# Nanobody variants against a bacterial DUF1330 domain-containing protein

Target sequence: MGHTELDRDAAHAFFGNPPTGPVVMLNLLRFNEVADYTGHPELAPAEPISGRKAYGVYSEWTIPLLEAAGAAVELLAEAAVSLIGPADEHWDTALLVRYPSAQAFRDMTSSPEYLAGYGHRAAALADSRLIPLVPRS

Starting nanobody (VHH) sequence: EVQLVESGGGVVQPGGSLRLSCAASGFIFSDNMMYWYRQAAGIERELIASITKEGVGVYVDSVKGRFTISRDNSENTMYLQMNSLRAEDTGLYYCAAYTNRRLIITGYWGQGTLVTVSS

Predicted structure:
């Protein structure tokens, strides 16, 4: 059982009293071997694709939206084995995206343009973490 | 230098069709996703469709089912097939590409091609 959607209570708490200034969104991603479009059948490609490919479709769709939000990708990296952590935990990719504010993230991710491509992310992921980071000065 | 040149715009009746082209140079076309925007008078440009390097299209709701994005990597060309055109589709259509270098996302745009859907 994976975590791929915002937790309602956590999102309410964070966006109800957001930090001042920039935030960096830490994404830890684990992909389905085959993308699962059962929740978004209208987006399913004619031939099955991998979760990694489906995440690529979503991430490529969002690049102009990141630019419009003033955001930037600070790190995209393949994850290696965890040297400390639960024995059965592993991630495929780590992604850091800097936004000028929590509001910029909220505005982008609630927009109709963003939501048009979101189903590809939903299809791509077996598990994920989304953790807002507040840079220290 | 990145260059994008749109063509195929024109005047068409409601319900009609047009096929737009975007000729690209100055980057490795086959390694890059491509985007279509449109701009109606008095409105900001809006993203309407994209196509991945593998040929997967993503569309906003207002054009989904009516527009089809495609690419021909051997010709360094992207296309937008526009069917069932409506008055609200009138505008200047731009193709775009983006880079992400050292925390900076930079967009590159063509000059646009005008589509007019006459009443």
């Amino acid at each position: 059982m994976g975590h791929t959607e915002l937790d309602r209570d956590a999102a309410h708490a964070f966006f109800g009293n957001p930090p001042t200034g920039p935030v960096v969104m830490l994404n830890l991603l684990r992909f389905n071997e085959v993308a699962d479009y059962t929740g978004h059948p209208e987006l399913a490609p004619a031939e099955p694709i991998s979760g990694r490919k489906a995440y690529g479709v979503y991430s490529e769709w969002t690049i102009p939206l990141l630019e419009a939000a003033g955001a930037a990708v600070e790190l995209l990296a393949e994850a290696a084995v965890s040297l400390i952590g639960p024995a059965d935990e592993h991630w495929d990719t780590a992604l850091l995206v800097r936004y000028p504010s929590a509001q910029a993230f909220r505005d982008m991710t609630s927009s109709p343009e963003y939501l048009a491509g979101y189903g590809h992310r939903a299809a791509a992921l077996a598990d994920s973490r989304l953790i807002p980071l507040v840079p220290r000065s | 230098e990145v260059q994008l040149v749109e063509s195929g715009g024109g005047v068409v009746q409601p319900g009609g069709s047009l096929r737009l082209s975007c000729a690209a140079s100055g980057f490795i076309f086959s390694d890059n996703m491509m985007y279509w925007y449109r701009q109606a008078a008095g409105i900001e440009r809006e993203l309407i469709a994209s196509i991945t390097k593998e040929g997967v299209g993503v569309y906003v709701d207002s054009v989904k089912g009516r527009f089809t994005i495609s690419r021909d990597n051997s010709e360094n060309t992207m296309y937008l097939q526009m069917n069932s055109l409506r008055a609200e589709d009138t505008g200047l259509y731009y193709c775009a590409a983006y880079t992400n270098r050292r925390l900076i996302i930079t967009g590159y745009w063509g000059q646009g091609t005008l589509v007019t859907v006459s009443s």

The site centers on a helical stretch of the target from K53 to E67, where hydrophobic V57, W61, I63 and P64 lie beside acidic E60 and E67. It extends to a strand, V73 to L76, and to helical residues including E113 and A116. Numbering is sequential along each chain and follows no antibody scheme.

All structures and outcomes here are computed predictions, with no binding measured. Each design is made from, and compared with, the baseline, meaning the best design so far.

## CDR2 and CDR3 across the site

The V56D and I105L variant shows far poorer predicted binding than the starting nanobody, which remains the baseline. In the start, CDR2 residue V56 rests on target V57, and CDR3 residue I105 lies against target L66 and E67. The variant cannot be placed reliably on the target. A carboxylate beside a valine is plausibly unfavorable, but the change of branching at 105 may also contribute.

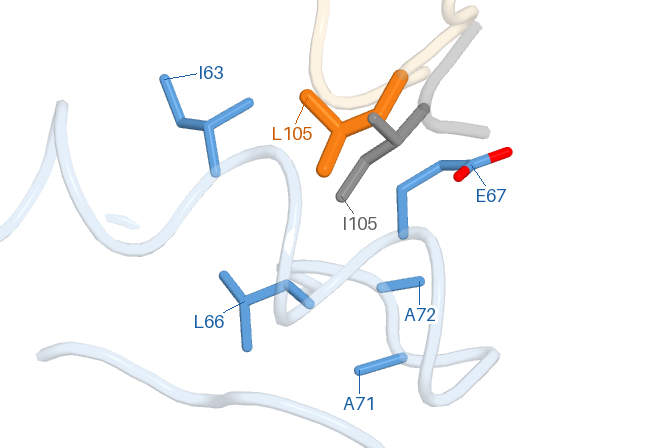
Binder I105L near target I63, L66 and E67, with the old side chain gray, the new one orange and target residues blue. Only one of the repeated predictions is pictured each time, with dashes for its possible hydrogen bonds; only those that persist from model to model count as bonds in the text.

With V58P and Y59G in place, predicted binding falls sharply, and neither is kept. In the baseline's CDR2, V58 sits against target W61, while Y59 only grazes target W61 and A116. No dependable complex emerges for this design. Proline removes a backbone NH and glycine adds flexibility, so the pair may unsettle the segment facing the tryptophan.

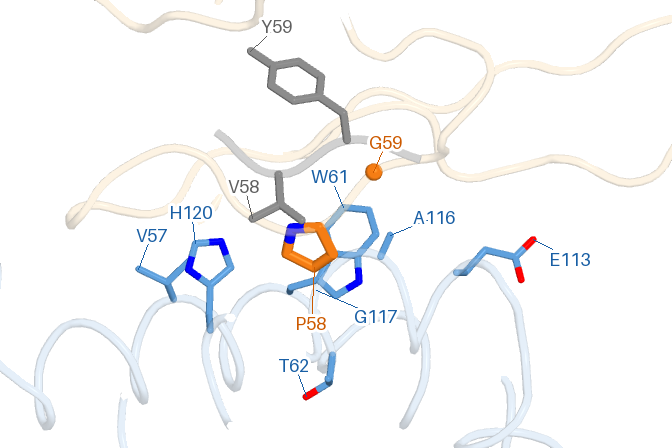
Binder V58P and Y59G, laid onto the baseline's pose, near target V57, W61 and A116.

If K53T and N100L are introduced, the predicted verdict for binding is improvement, and this design becomes the baseline. In CDR3, N100 hardly reaches target V73, whereas L100 packs against it, a natural pairing of nonpolar side chains. Binder position 53 in CDR2 only brushes target E60 as either lysine or threonine, and framework L47 loses contact with target P64. The new leucine contact is a likely explanation, although neither replacement is tested alone.

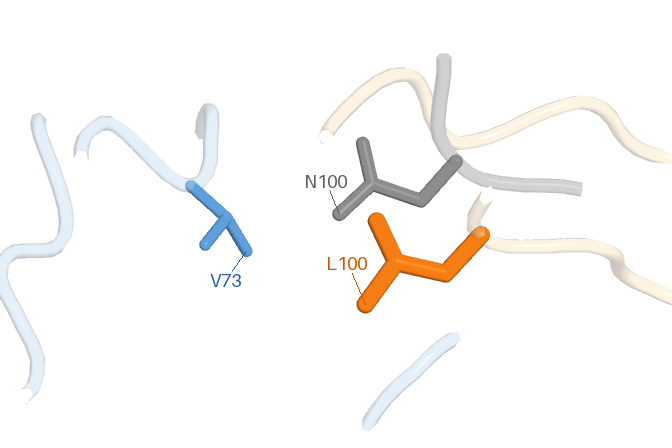
Binder N100L beside target V73.

E54T and Y59R within CDR2 are predicted to strongly disfavor binding, so the baseline stands. Binder E54 lies against target K53 and forms a salt bridge with it, while the shorter, neutral threonine keeps only marginal contact. Binder R59 still skims target A116 but no longer W61. Losing the charge pair probably costs something, though its share cannot be separated from that of the lost aromatic ring.

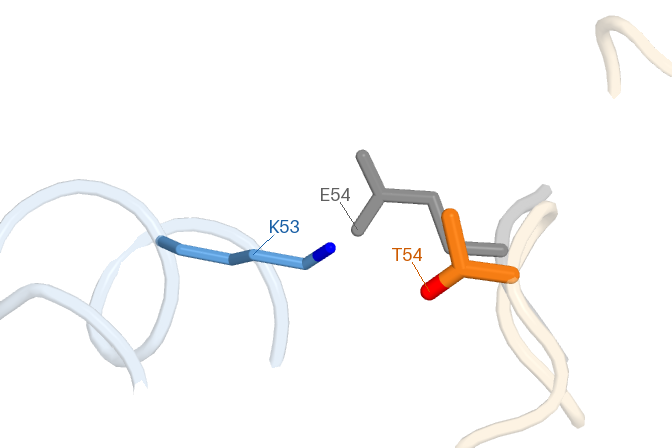
Binder E54T beside target K53.

Introducing Y59D and L100D into the binder greatly lowers its predicted affinity, and both are dropped. The variant has no trustworthy bound arrangement, so its contacts are unknown. Aspartate is presumably a poor substitute for the leucine that covers target V73, since burying a charge means stripping away its water. The other aspartate replaces a ring at the fringe of target W61 and A116.

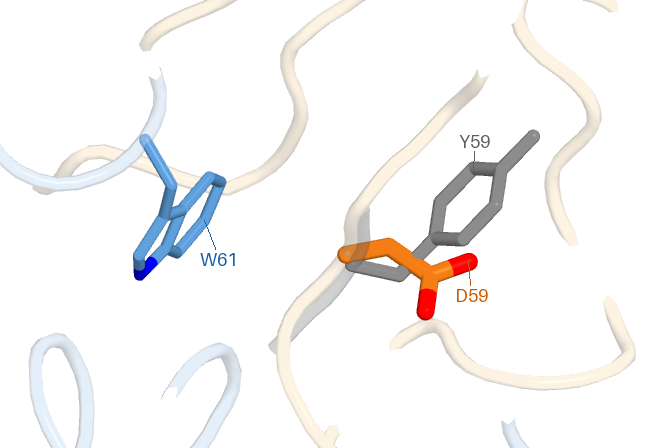
Binder Y59D near target W61.

## The central helix and adjoining strand

Incorporating M33L and T52R is expected to reduce affinity substantially, leaving the baseline as it is. In CDR1, leucine contacts target E60 as methionine does. In CDR2, R52 retains threonine's contact with target V57 and adds a salt bridge to target E60 and a hydrogen bond to the backbone of target G56. These contacts look favorable and do not explain the result.

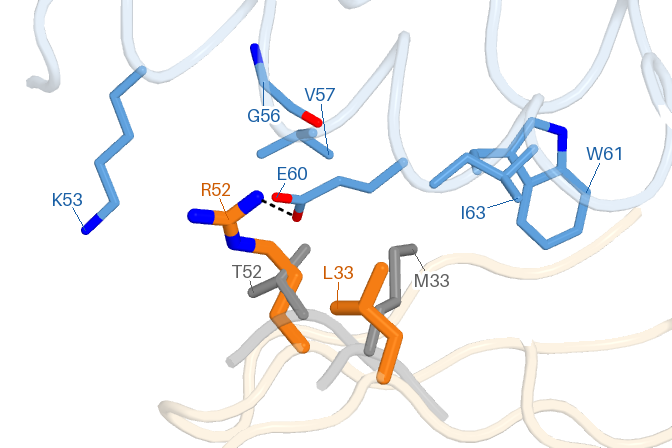
Binder T52R and M33L near target G56, V57 and E60.

The Y98L and L103G variant shows poorer modelled binding and is set aside. In CDR3, the broad ring of Y98 spans target I63, P64 and E67, of which leucine reaches only P64. Binder L103 rests on target V73 and E74, while glycine, lacking a side chain, just skims A72 and V73. Reduced coverage of both helix and strand is a reasonable explanation.

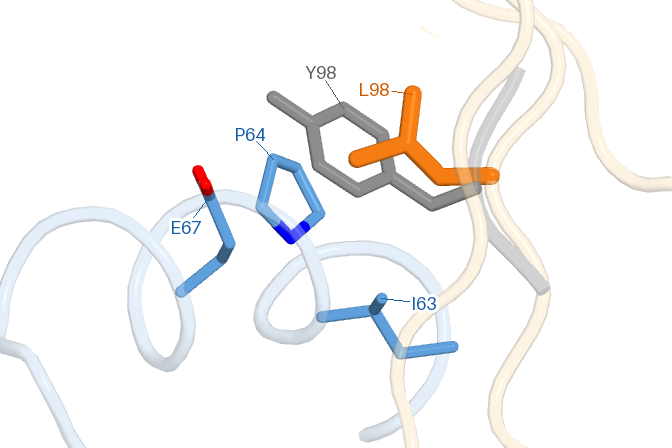
Binder Y98L beside target I63, P64 and E67.

With Y35W and Y59R in place, computed binding falls steeply, and the baseline holds. In CDR1, Y35 touches target P64 and hydrogen-bonds to the backbone of target E60. Tryptophan keeps the proline contact but loses the bond. Binder R59 again gives up the faint contact with target W61, while framework V60 gains one with target A116. The missing hydrogen bond may matter, but Y59R also appears in an earlier low-ranking design.

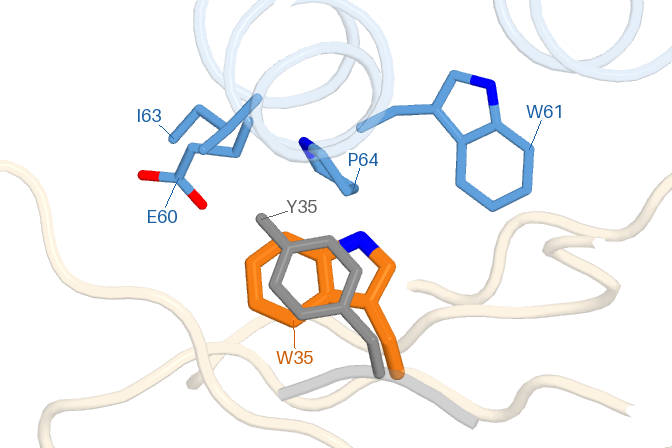
Binder Y35W near target E60, W61 and P64.

If L103I and I105F are introduced, the prediction for binding is severe impairment, and neither is carried forward. In the baseline, binder L103 meets target V73 and E74, and binder I105 meets target I63, L66 and E67. The variant's position on the target is uncertain. Both replacements are hydrophobic, which suggests that shape matters here: isoleucine branches closer to the backbone than leucine, and phenylalanine brings a larger, rigid ring.

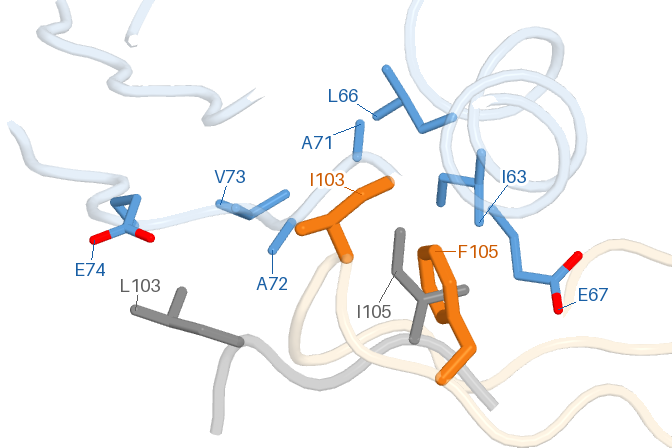
Binder L103I and I105F, laid onto the baseline's pose, near target I63, L66, E67, V73 and E74.

Y98R and L103K within CDR3 disfavor binding in the prediction, so the baseline is unchanged. Binder R98 forms a salt bridge with target E67 but surrenders the tyrosine's packing across I63, P64 and E67. Binder K103 makes no lasting contact, where leucine covers target V73 and E74. One exposed charge pair apparently does not repay the packing lost at two positions.

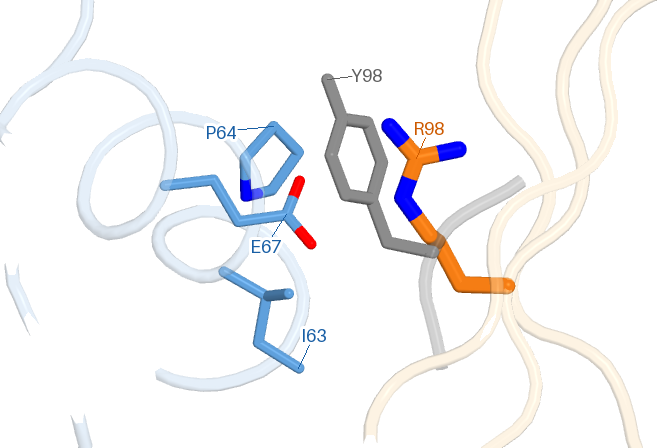
Binder Y98R beside target I63, P64 and E67.

Introducing Y59L and L103R into the binder lowers its computed affinity, and the pair is not retained. Binder R103 preserves the contacts with target V73 and E74 and adds a hydrogen bond to the E74 backbone, while framework L47 regains target P64. Binder L59 loses only a glancing contact with target W61. The contacts offer no clear reason for the decline.

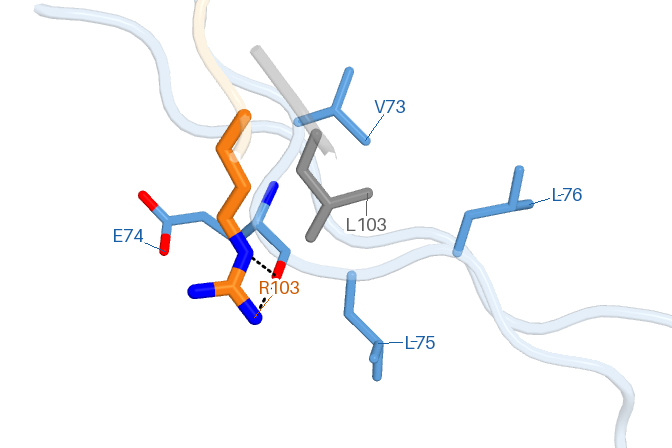
Binder L103R along target V73, E74, L75 and L76.

Incorporating Y35K and V58L is predicted to reduce affinity greatly, and the baseline stays. The variant yields no reliable complex to inspect. Lysine probably cannot reproduce the way binder Y35 holds a ring against target P64 while bonding to the backbone of target E60. Leucine may also fit target W61 less well than the smaller valine at binder position 58.

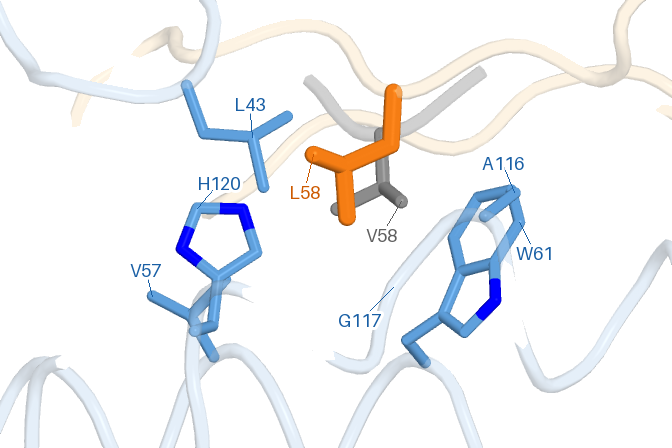
Binder V58L near target V57, W61 and H120.

The S50T and L103D variant shows much poorer predicted binding and is not kept. CDR2 position 50 contacts target W61 as either serine or threonine. Binder D103 trades the leucine's packing on target V73 and E74 for faint contact with A72 and V73. A short, acidic side chain seems ill suited to a strand bearing valine and glutamate, though the extra methyl at 50 could share responsibility.

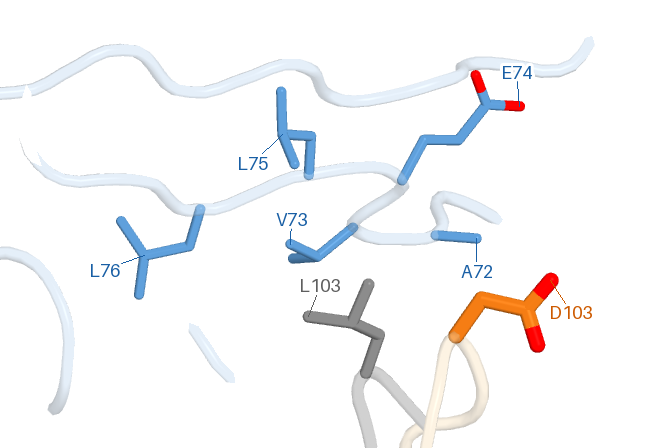
Binder L103D near target A72, V73 and E74.

## CDR1 and CDR2 around target V57 and E60

With M33A and I104R in place, predicted binding rises, and this design becomes the baseline. Binder A33 still touches target E60, binder Y35 now packs against that glutamate too, and binder T53 gains a backbone hydrogen bond to it. Binder L47 recovers target P64, while binder I105 loses target I63. The small alanine may let its neighbors close in on the glutamate. CDR3 position 104 has no persistent target contact before or after, but an indirect effect remains possible.

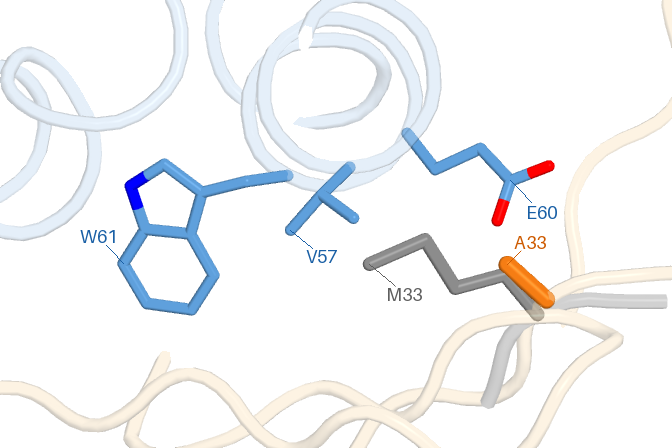
Binder M33A near target V57, E60 and W61.

If N32F and Y59F are introduced, the computed verdict for binding is improvement, and both join the baseline. CDR1 position 32 makes no stable target contact in either form, and binder F59 grazes target W61 and A116 as tyrosine does. Elsewhere, binder T53 adds packing and another hydrogen bond to target E60, and binder V60 reaches target A116. Binder L47 and I105 lose target P64 and L66, respectively. The benefit may come from a subtle change in seating, which cannot be assigned to either replacement.

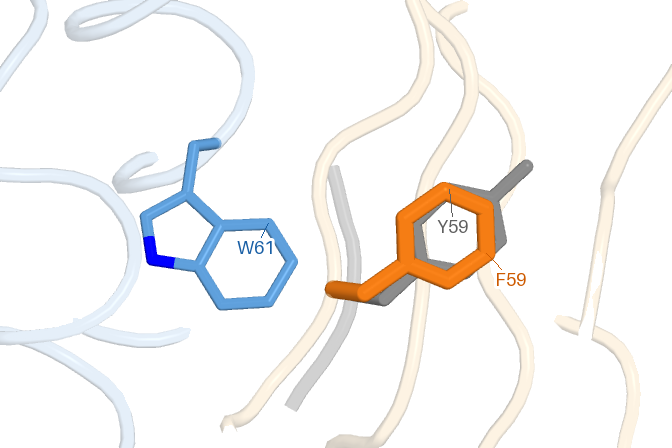
Binder Y59F near target W61.

I28T and V56I, within CDR1 and CDR2, have a roughly neutral influence on predicted binding, so the baseline is retained. Neither residue at binder position 28 consistently meets the target. Binder I56 rests on target V57 as valine does, suggesting that this contact tolerates a slightly larger nonpolar side chain.

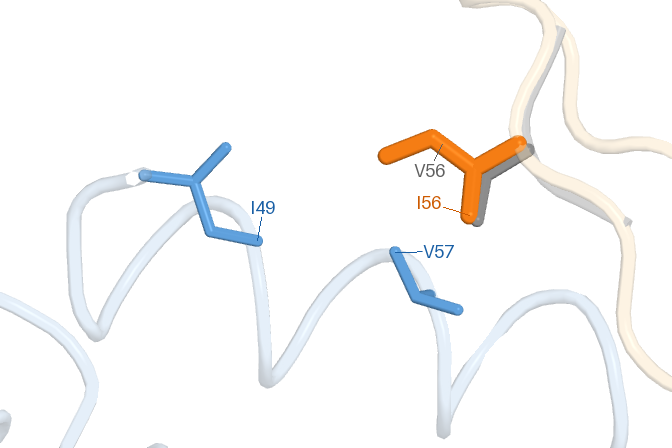
Binder V56I near target I49 and V57.

Introducing Y35F and T99D into the binder lowers its modelled affinity, and neither is adopted. Binder F35 lies against target W61 and P64 but, lacking the hydroxyl, loses the bond to the target E60 backbone, along with packing on that residue. In CDR3, D99 loses threonine's slight contact with target I63. Binder I105 regains target L66, while framework E46, L47 and V60 part from target E113, L65 and A116, respectively. The result fits a role for the tyrosine hydroxyl, although added negative charge near an acidic helix could also hurt.

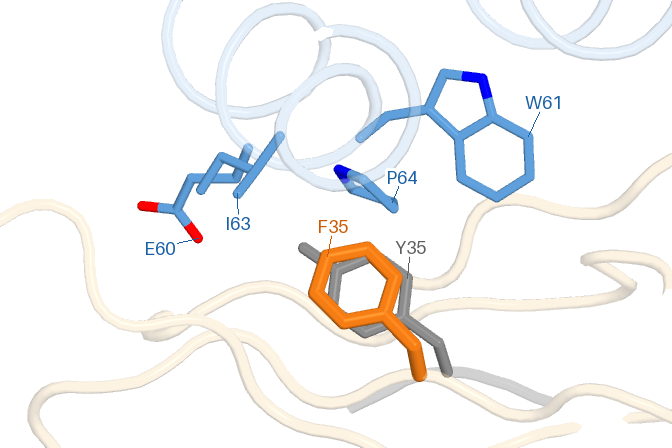
Binder Y35F near target E60, W61 and P64.

## The whole interface

The best design overall carries N32F, M33A, K53T, Y59F, N100L and I104R. Its predicted binding is far better than the start's, and its interface is modelled with confidence.

Final nanobody sequence: EVQLVESGGGVVQPGGSLRLSCAASGFIFSDFAMYWYRQAAGIERELIASITTEGVGVFVDSVKGRFTISRDNSENTMYLQMNSLRAEDTGLYYCAAYTLRRLRITGYWGQGTLVTVSS

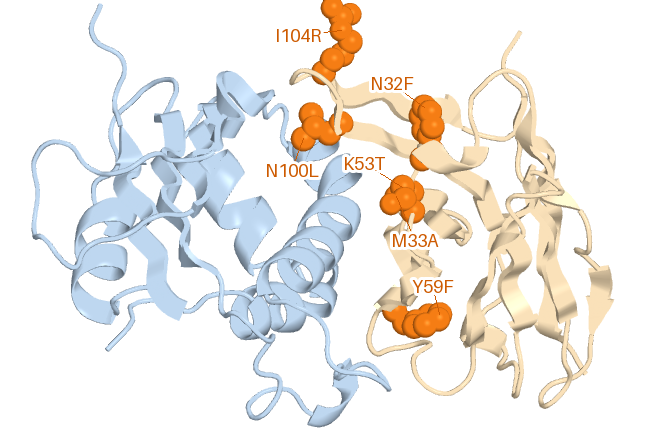
The whole final complex, with the target pale blue, the binder pale orange and side chains that differ from the start as orange spheres.

The predictions favor a binder that covers the central helix with well-fitted nonpolar groups and a few specific polar contacts. Tyrosine suits binder position 35, where it bonds to the backbone of target E60, and position 98, where it spans target I63, P64 and E67 and ends up hydrogen-bonded to E67. Small binder residues A33, T52 and T53 surround target E60, and binder E54 pairs with target K53. Compact aliphatic residues fit at binder 56 against target V57 and at 58 and 60 against target W61, which binder L47 and S50 also contact. In CDR3, leucines at 100 and 103 cover the target strand around V73, with I105 on the helix. An aromatic ring appears preferable at binder 59, despite its light contact.

Because the replacements come in pairs, the cautions are inferences. The predictions argue against aspartate at binder 56, 100 or 103, proline or glycine at 58 and 59, and replacing Y35, E54, Y98 or L103. They also give no support to arginine at 52, 98 or 103, where designs gain a salt bridge or hydrogen bond and still rank below their baseline.